Side-chain substitutions in a nanobody against 7,8-dihydroneopterin aldolase

The target was 7,8-dihydroneopterin aldolase: MNFNLATIKIKNLRLRTYIGINEDEIKNKQDVVVNVKIDYDAEKATNTDDMSDALNYKTITKAIIKLVEDNRFSLLEKLTADVLSIAAEHSSVRYAEVEVDKPHALRFSDSVSLTLSCNKTG

The starting binder was this nanobody, numbered sequentially along its chain: QVQLVESGGGLVQAGDSLRLSCAASGLTFSSYAMGWFRQAPGREREFVASILSSGLQLYGTDSVKGRFAISRDNAKNTMYLQMNSLKPEDTAVYYCAAGKTLILGSEPDYWGQGTQVTVSS

Co-folded model of the target and the binder:
Amino acid sequence: MNFNLATIKIKNLRLRTYIGINEDEIKNKQDVVVNVKIDYDAEKATNTDDMSDALNYKTITKAIIKLVEDNRFSLLEKLTADVLSIAAEHSSVRYAEVEVDKPHALRFSDSVSLTLSCNKTG
Amino acid sequence: QVQLVESGGGLVQAGDSLRLSCAASGLTFSSYAMGWFRQAPGREREFVASILSSGLQLYGTDSVKGRFAISRDNAKNTMYLQMNSLKPEDTAVYYCAAGKTLILGSEPDYWGQGTQVTVSS
Repeated sequence: MNFNLATIKIKNLRLRTYIGINEDEIKNKQDVVVNVKIDYDAEKATNTDDMSDALNYKTITKAIIKLVEDNRFSLLEKLTADVLSIAAEHSSVRYAEVEVDKPHALRFSDSVSLTLSCNKTG
Repeated sequence: QVQLVESGGGLVQAGDSLRLSCAASGLTFSSYAMGWFRQAPGREREFVASILSSGLQLYGTDSVKGRFAISRDNAKNTMYLQMNSLKPEDTAVYYCAAGKTLILGSEPDYWGQGTQVTVSS
């Protein structure tokens, strides 16, 4: 049996970090919401039922949490790109997409967000 | 055949600095994540730091972040760990590791032999 790529999503990962260049943003942590989509080749794991053949979403999530919470960021671009680097590292990944929201960043809106994505050939 | 060879360990005083090196051969260095782990006597091997193929750096506990800096030189197939302000609790055997997904505690594909770091008070 052949499948198209498998997709794992990490949904609404709610974290706190320093993000922005304004004095209040430098001094105080803000909430951010991280969404990750990873399309990967899961053919071996679906045939073997062996955890060693599967993409380890727990390890990916732990790395994202540590990156985001242990660092300071000026730009959403940098924060989002660093999260994308983690999401896309494993060789089985073929496409990764990361969206990061700053809730309450704008008056009258729920959030502002940035999405970055990448394709991998292998 | 893949080889990872650590160097730069030794006996130092608390507050001193050391720079560990890991020379890699037999792999396409720039496509691998690289990392450092350490193991003190009677303790489990613990993650210290890694550097992804993208250059993104990840650090273990907050106590090593800010004192330790991981880097890589793809032209020399070498990874480094700069260790500053060393403390007796940093005493351990330090292992170089390489893997396709060497992100925090992930099981690496290759290990070095280890280099001893001893920090006296």

All structures and binding outcomes described here were computed, and none was measured.

Carrying L to I at position 56, in the binder's CDR2, the complex was predicted to be less stable than the starting one. Both isomers lay against the target's helical residues D82 and I86, but elsewhere the binder's framework K65 lost its hydrogen bond to target N71. The change in shape may have shifted the binder slightly. The starting sequence remained the best design so far.

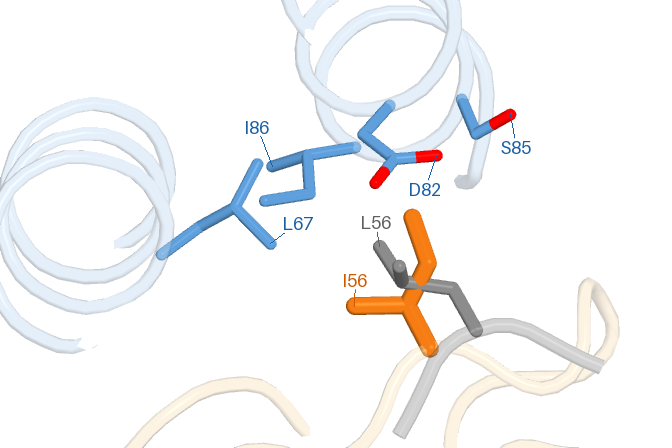
L to I at binder position 56 beside target L67, D82, S85 and I86, with the old side chain in gray, the new one in orange and target residues in blue. In every panel, a dashed line is a polar contact in that particular model; the description keeps to bonds found in a majority of the models.

Following L to M at position 56, the binder was predicted to bind much more weakly. The model could no longer place it reliably, so no new contacts could be read. Methionine is also hydrophobic, but its longer, flexible chain may have fitted poorly against target D82 and I86. Leucine stayed.

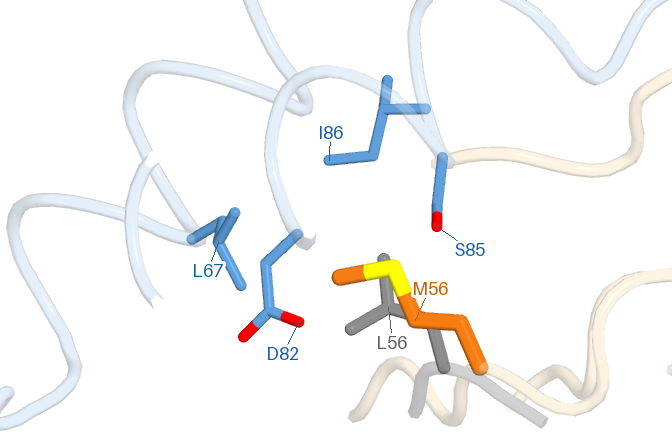
L to M at binder position 56, near target L67, D82, S85 and I86.

With A to N at position 33 and L to I at position 56 in place, predicted binding was much weaker than for the best design so far. A33, in the binder's CDR1, had only grazed target E89, and the variant had no dependable pose. Since isoleucine alone had cost less, the larger, polar asparagine probably added to the loss. Both were dropped.

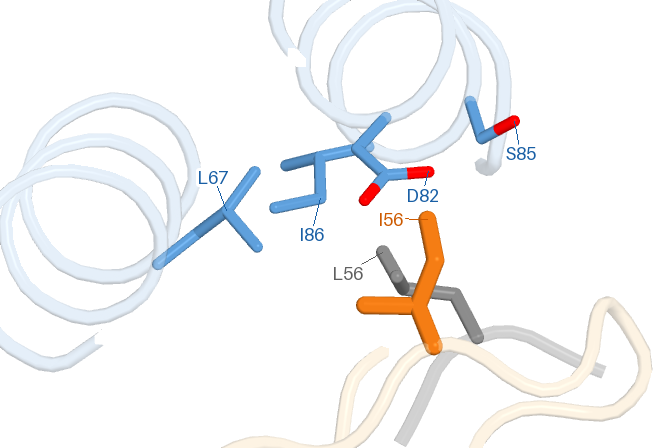
L to I at binder position 56, with target L67, D82, S85 and I86.

The next round combined S to N at position 53, L to R at position 56, Y to W at position 59 and L to Y at position 104. According to the structural model, these greatly decreased binding, and the set was discarded. The binder's S53 had hydrogen-bonded to target E89, Y59 had brushed target K66, and L104, in CDR3, had rested on target K62, A63 and K66. All four replacements were bulkier, which suggested crowding, but the pose was uncertain and none could be singled out.

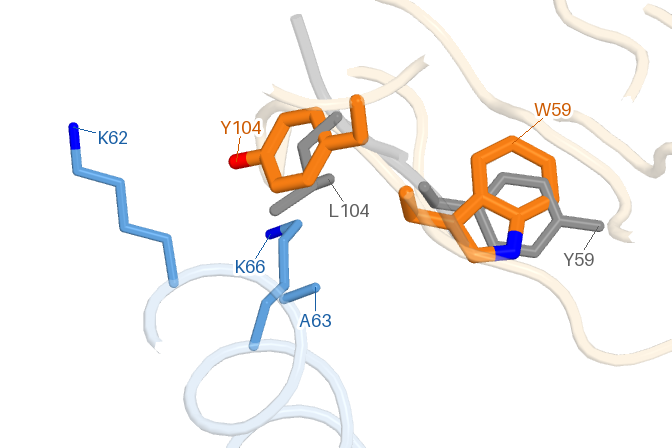
L to Y at position 104 and Y to W at position 59, with the variant laid onto the earlier pose near target K62, A63 and K66.

In the variant with A to W at position 33, L to K at position 56, L to V at position 104 and S to Y at position 106, predicted recognition was far poorer than in the best design so far. Large rings replaced small residues that had scarcely reached target E89 and T59, while both contacting leucines were altered. No credible pose emerged to separate these effects, and none of the four was kept.

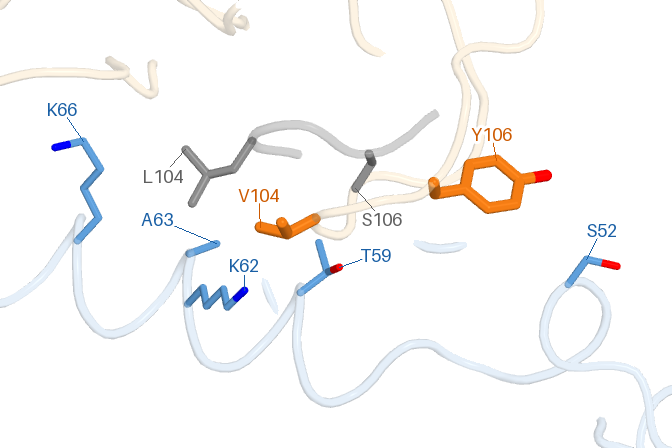
L to V at position 104 and S to Y at position 106, with the variant laid onto the earlier pose near target T59, K62, A63 and K66.

Carrying L to F at position 52, S to A at position 54, L to E at position 58 and Y to F at position 59, the modelled complex appeared less stable than the best design so far. Of these CDR2 residues, only L52 had made substantial contact, with target I86 and E89. L58 had lain near target A63, L67 and I86, nonpolar surroundings likely to disfavor a charge. The variant's placement was too uncertain to test that idea, and it was set aside.

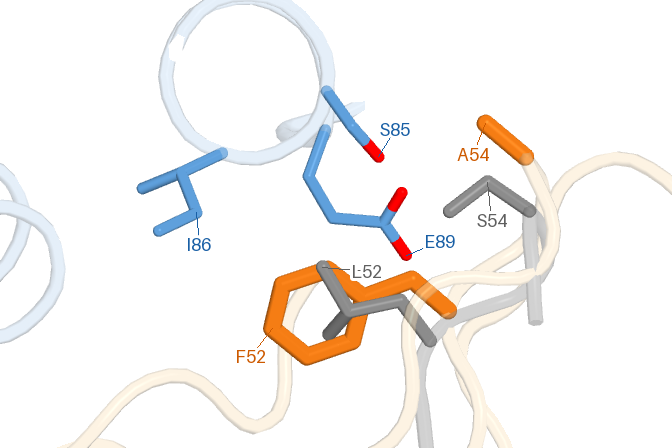
L to F at position 52 and S to A at position 54, beside target S85, I86 and E89.

Following S to E at position 53, the binder was expected to bind more weakly. Serine had made two hydrogen bonds to target E89, one involving the backbone. Glutamate has no comparable side-chain donor and would bring a second negative charge close to E89. Repulsion was a reasonable inference, although the model gave no clear pose. Serine was retained.

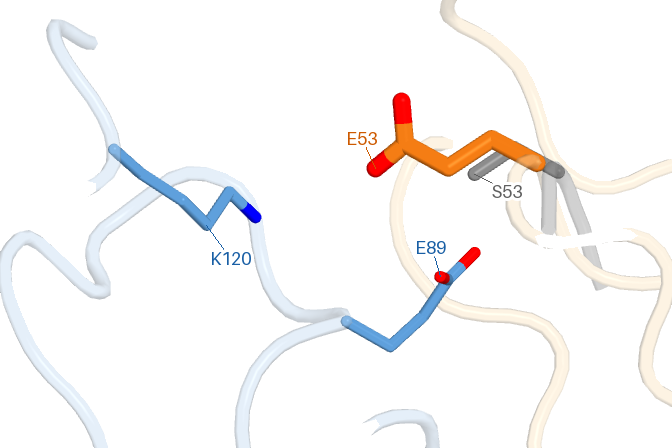
S to E at binder position 53, with target E89 and K120.

With S to T at position 53, L to K at position 56, I to E at position 103 and L to I at position 104 in place, computed binding was much weaker than for the best design so far. The binder's I103 had covered target T59 and A63, so two hydrophobic contact residues, at 56 and 103, became charged together. Burying charges is costly, but without a reliable pose the cause remained open. The set was not kept.

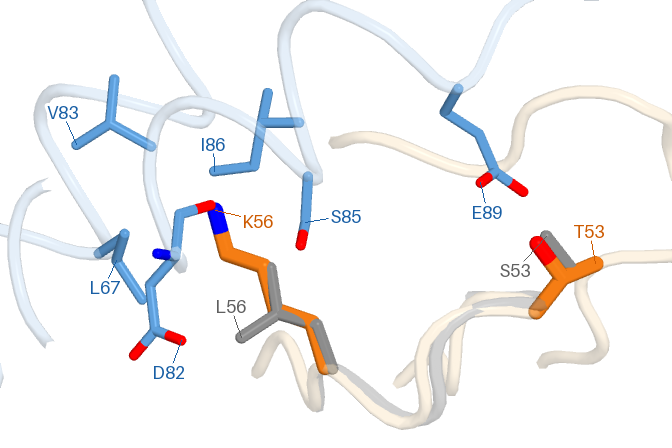
L to K at position 56 and S to T at position 53, with the variant laid onto the earlier pose near target L67, D82, S85, I86 and E89.

According to the structural model, L to E at position 52 greatly decreased binding. Leucine had lain against target I86 and E89, and the variant found no settled pose. A carboxylate would probably be a poor partner for both, being hard to bury against I86 and repelled by E89. The starting sequence still stood.

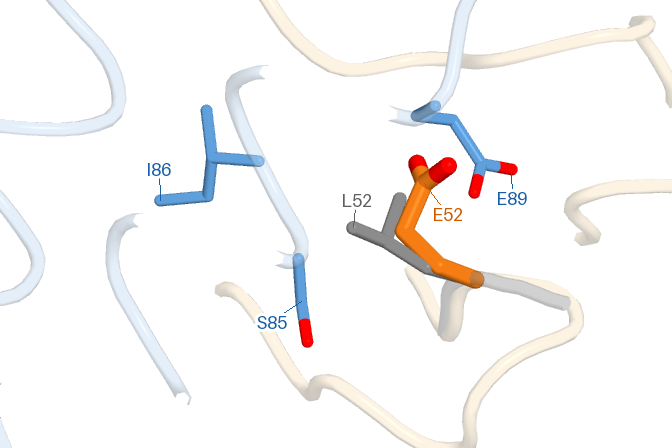
L to E at binder position 52, with the variant laid onto the earlier pose near target S85, I86 and E89.

In the variant with Y to K at position 59 and K to Q at position 100, predicted recognition was improved over the best design so far. Both old residues had only skimmed the target. The binder's new K59 made a backbone hydrogen bond to target K66, while Q100, in CDR3, lay against target S91 and bonded to it backbone to backbone. Binder L56 also reached target L67, although the contacts of binder K65 with target N71 and binder I103 with target T59 were lost. The backbone bonds suggested a better seating of the loops, for which neither substitution could be credited alone. Both were carried forward.

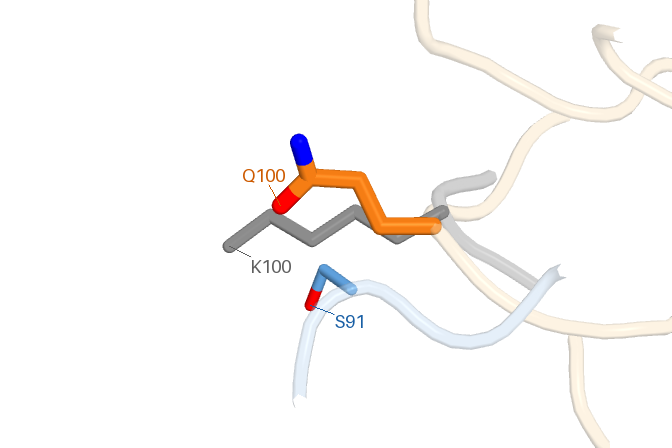
K to Q at binder position 100, beside target S91.

Carrying L to F at position 102, the complex was predicted to be far less stable than the best design so far. This CDR3 leucine had nestled among target T59, I60, I86 and E89, whereas phenylalanine held no consistent contact. The rigid ring was probably too large for the site, and the return of binder I103 to target T59 did not compensate. Leucine stayed.

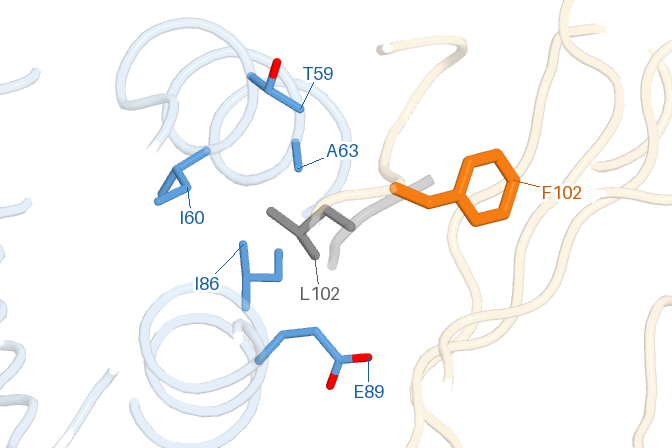
L to F at binder position 102, near target T59, I60, A63, I86 and E89.

Following L to F at position 52 and Q to K at position 100, the binder was predicted to bind much more weakly. Phenylalanine kept leucine's contacts with target I86 and E89 but missed S85. The restored lysine gave up the bond to target S91 and merely brushed H90, which binder T101 also ceased to contact. Binder L58 gained target A63 and L67, yet the loosening around H90 and S91 may have mattered more. Neither substitution was kept.

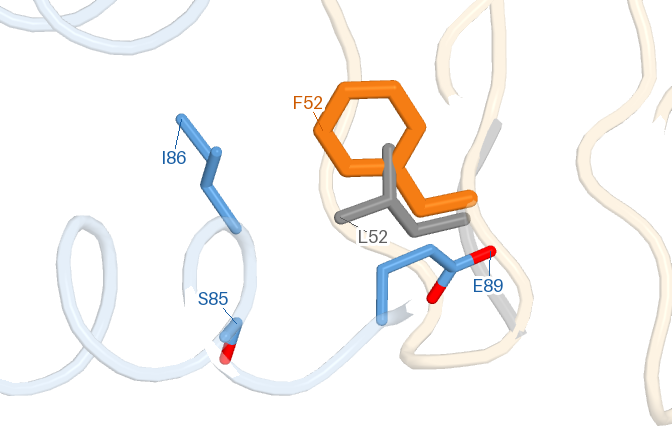
L to F at binder position 52, beside target S85, I86 and E89.

With L to V at position 56 in place, predicted binding was stronger than for the best design so far. Leucine had by then been touching target L67, D82, S85 and I86, while valine touched only D82 and S85. However, binder L58 gained target A63, and binder K59 formed a hydrogen bond to target N71. The shorter side chain apparently let the rest of CDR2 settle closer, something the larger isoleucine and methionine may not have allowed earlier. Valine was carried forward.

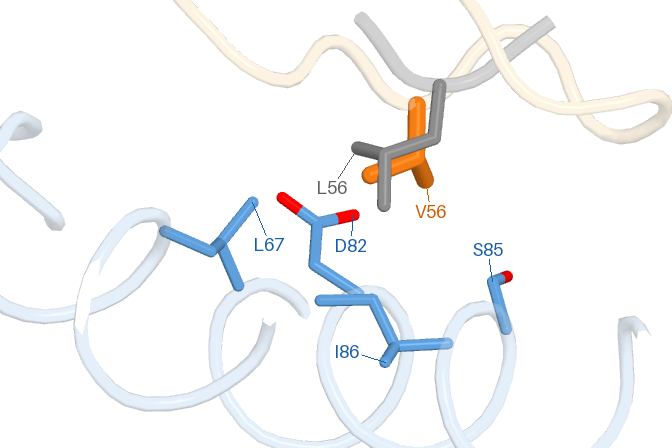
L to V at binder position 56, with target L67, D82, S85 and I86.

The next round changed CDR3 by Q to N at position 100, T to I at position 101, L to E at position 104 and G to D at position 105. According to the structural model, these increased binding. N100 exchanged glutamine's hold on target S91 for contact with H90. Where threonine had rested on H90, I101 lay among target T59, I60, I86 and E89, and binder L102 withdrew from T59 and I60.

E104 traded leucine's packing for a salt bridge with target K66, and D105 made another with target K62, where glycine had had no lasting contact. Binder I103 gained target T59 and K62, and binder L58 moved from target A63 to L67. The loop thus seemed to match nonpolar surface with isoleucines and lysines with acids, although individual contributions were unresolved. All four were carried forward.

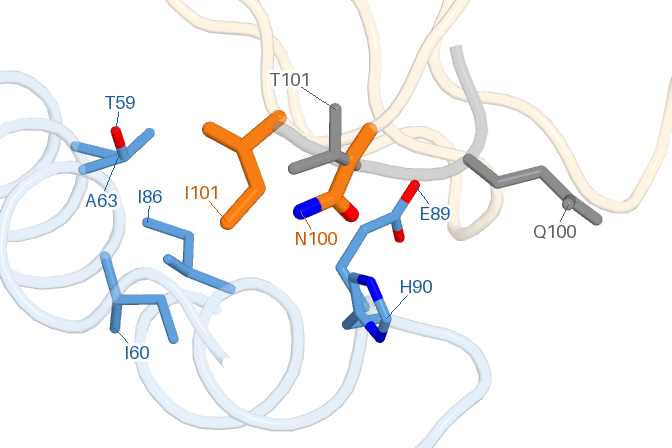
T to I at position 101 and Q to N at position 100, with the old binder laid onto the new pose near target T59, I60, I86, E89 and H90.

In the variant with S to G at position 53 and D to R at position 105, predicted recognition was far poorer than in the best design so far. Glycine lost both hydrogen bonds to target E89. Arginine, with the same charge as target K62, lost the salt bridge and found no other steady partner. Two polar anchors disappeared together, so their shares of the loss were unknown. Both substitutions were discarded.

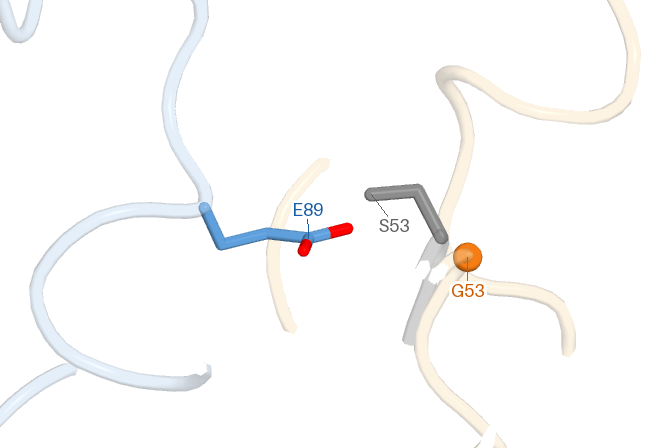
S to G at binder position 53, beside target E89.

Carrying S to N at position 53 and D to Y at position 105, the modelled complex appeared less stable than the best design so far. Asparagine preserved the hydrogen bonds to target E89, but tyrosine made no lasting contact in place of the bridge to target K62. Binder L52 also left target S85, and binder I101 left target I86. The milder loss than in the preceding round was consistent with a role for the E89 bonds, though position 105 differed too. The pair was not kept.

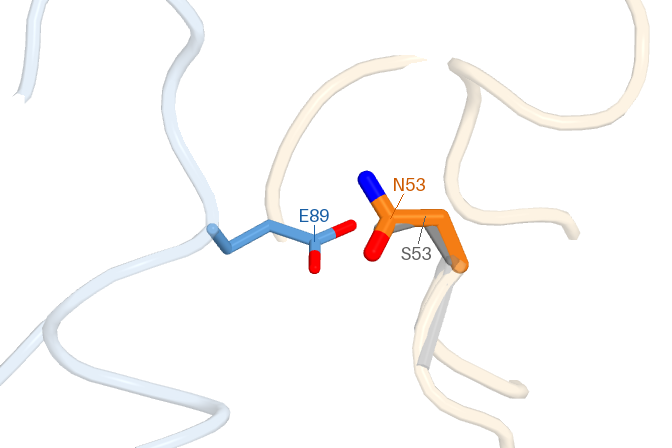
S to N at binder position 53, beside target E89.

Following V to A at position 56, K to Y at position 59, N to K at position 100 and E to L at position 104, the binder was expected to bind much more weakly. Alanine hardly reached target S85, tyrosine lost the bonds to target K66 and N71, and lysine left target H90. Leucine resumed its old packing at the expense of the salt bridge to K66. Binder I101 lost target T59 and I60, and although binder G60 bonded to target K66, binder D62 came near the like-charged target D70. The losses were too widespread to assign to one substitution, and all four were dropped.

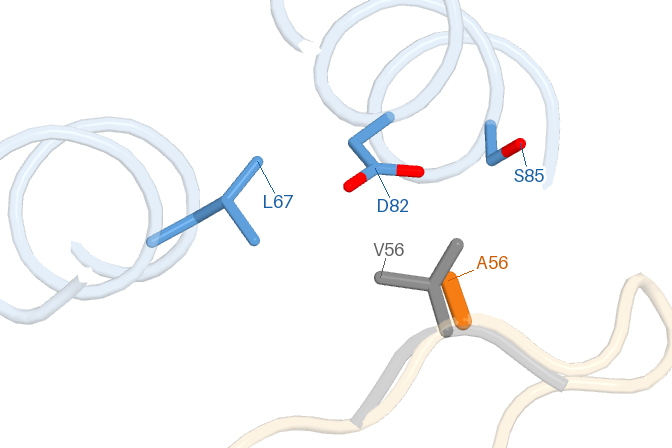
V to A at binder position 56, near target L67, D82 and S85.

With V to F at position 56 in place, predicted binding was much weaker than for the best design so far. The ring added target L67 and I86 to valine's contacts, but binder L52 lost target S85, L58 lost target L67, and K59 lost its bond to target N71. The bulky residue probably propped CDR2 away from the surface, gaining contact at its neighbors' expense. Valine was retained.

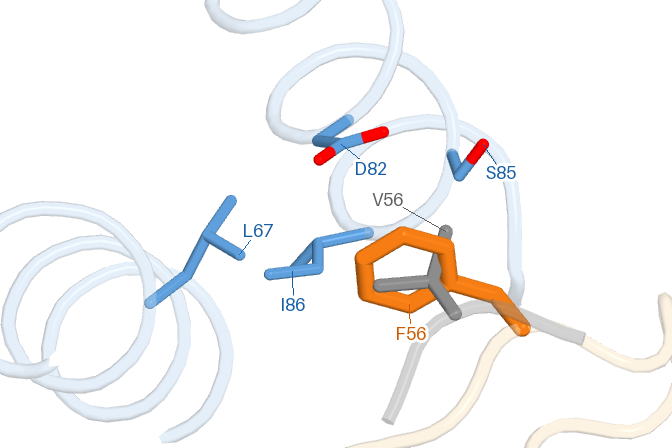
V to F at binder position 56, with target L67, D82, S85 and I86.

The best design overall, predicted to bind far better than the start and with a confidently modelled interface, carried V56, K59, N100, I101, E104 and D105: QVQLVESGGGLVQAGDSLRLSCAASGLTFSSYAMGWFRQAPGREREFVASILSSGVQLKGTDSVKGRFAISRDNAKNTMYLQMNSLKPEDTAVYYCAAGNILIEDSEPDYWGQGTQVTVSS

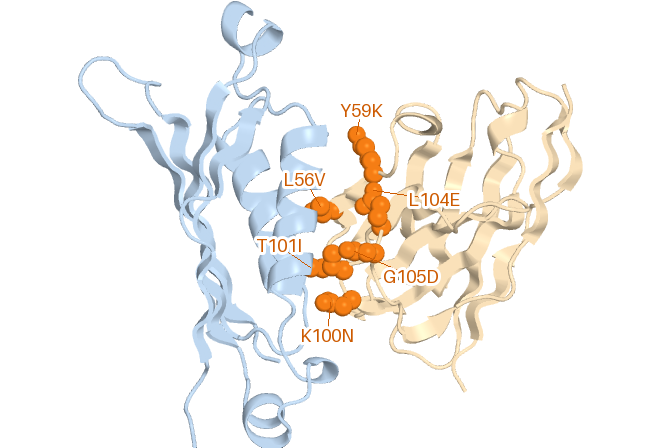
The whole final complex, with the target in pale blue, the binder in pale orange and the side chains that differ from the start as orange spheres.

For this largely helical site, the predictions favored aliphatic side chains of moderate size at the center. These were binder L52 against target S85, I86 and E89, L58 against L67, I101 among T59, I60, I86 and E89, and I103 across T59, K62, A63 and K66. Position 56 did best with a compact valine against target D82 and S85, and position 102, where tested, preferred leucine to phenylalanine.

Around this center, the favored design placed a small hydrogen-bond donor at binder position 53 for target E89, and acids at 104 and 105 for target K66 and K62. Binder K59 bonded to target K66 and N71, and N100 lay against target H90. The framework contributed F47 against target K66 and a salt bridge from K65 to target D70. Support for positions 59, 100, 101, 104 and 105 came only from combined substitutions.

The predictions disfavored acids at binder positions 52 and 53, next to target E89, long or aromatic residues at 56, a phenylalanine at 102, and variants that gave up the acid at 105. They favored a side chain that let its neighbors reach the target over one that simply touched more of it.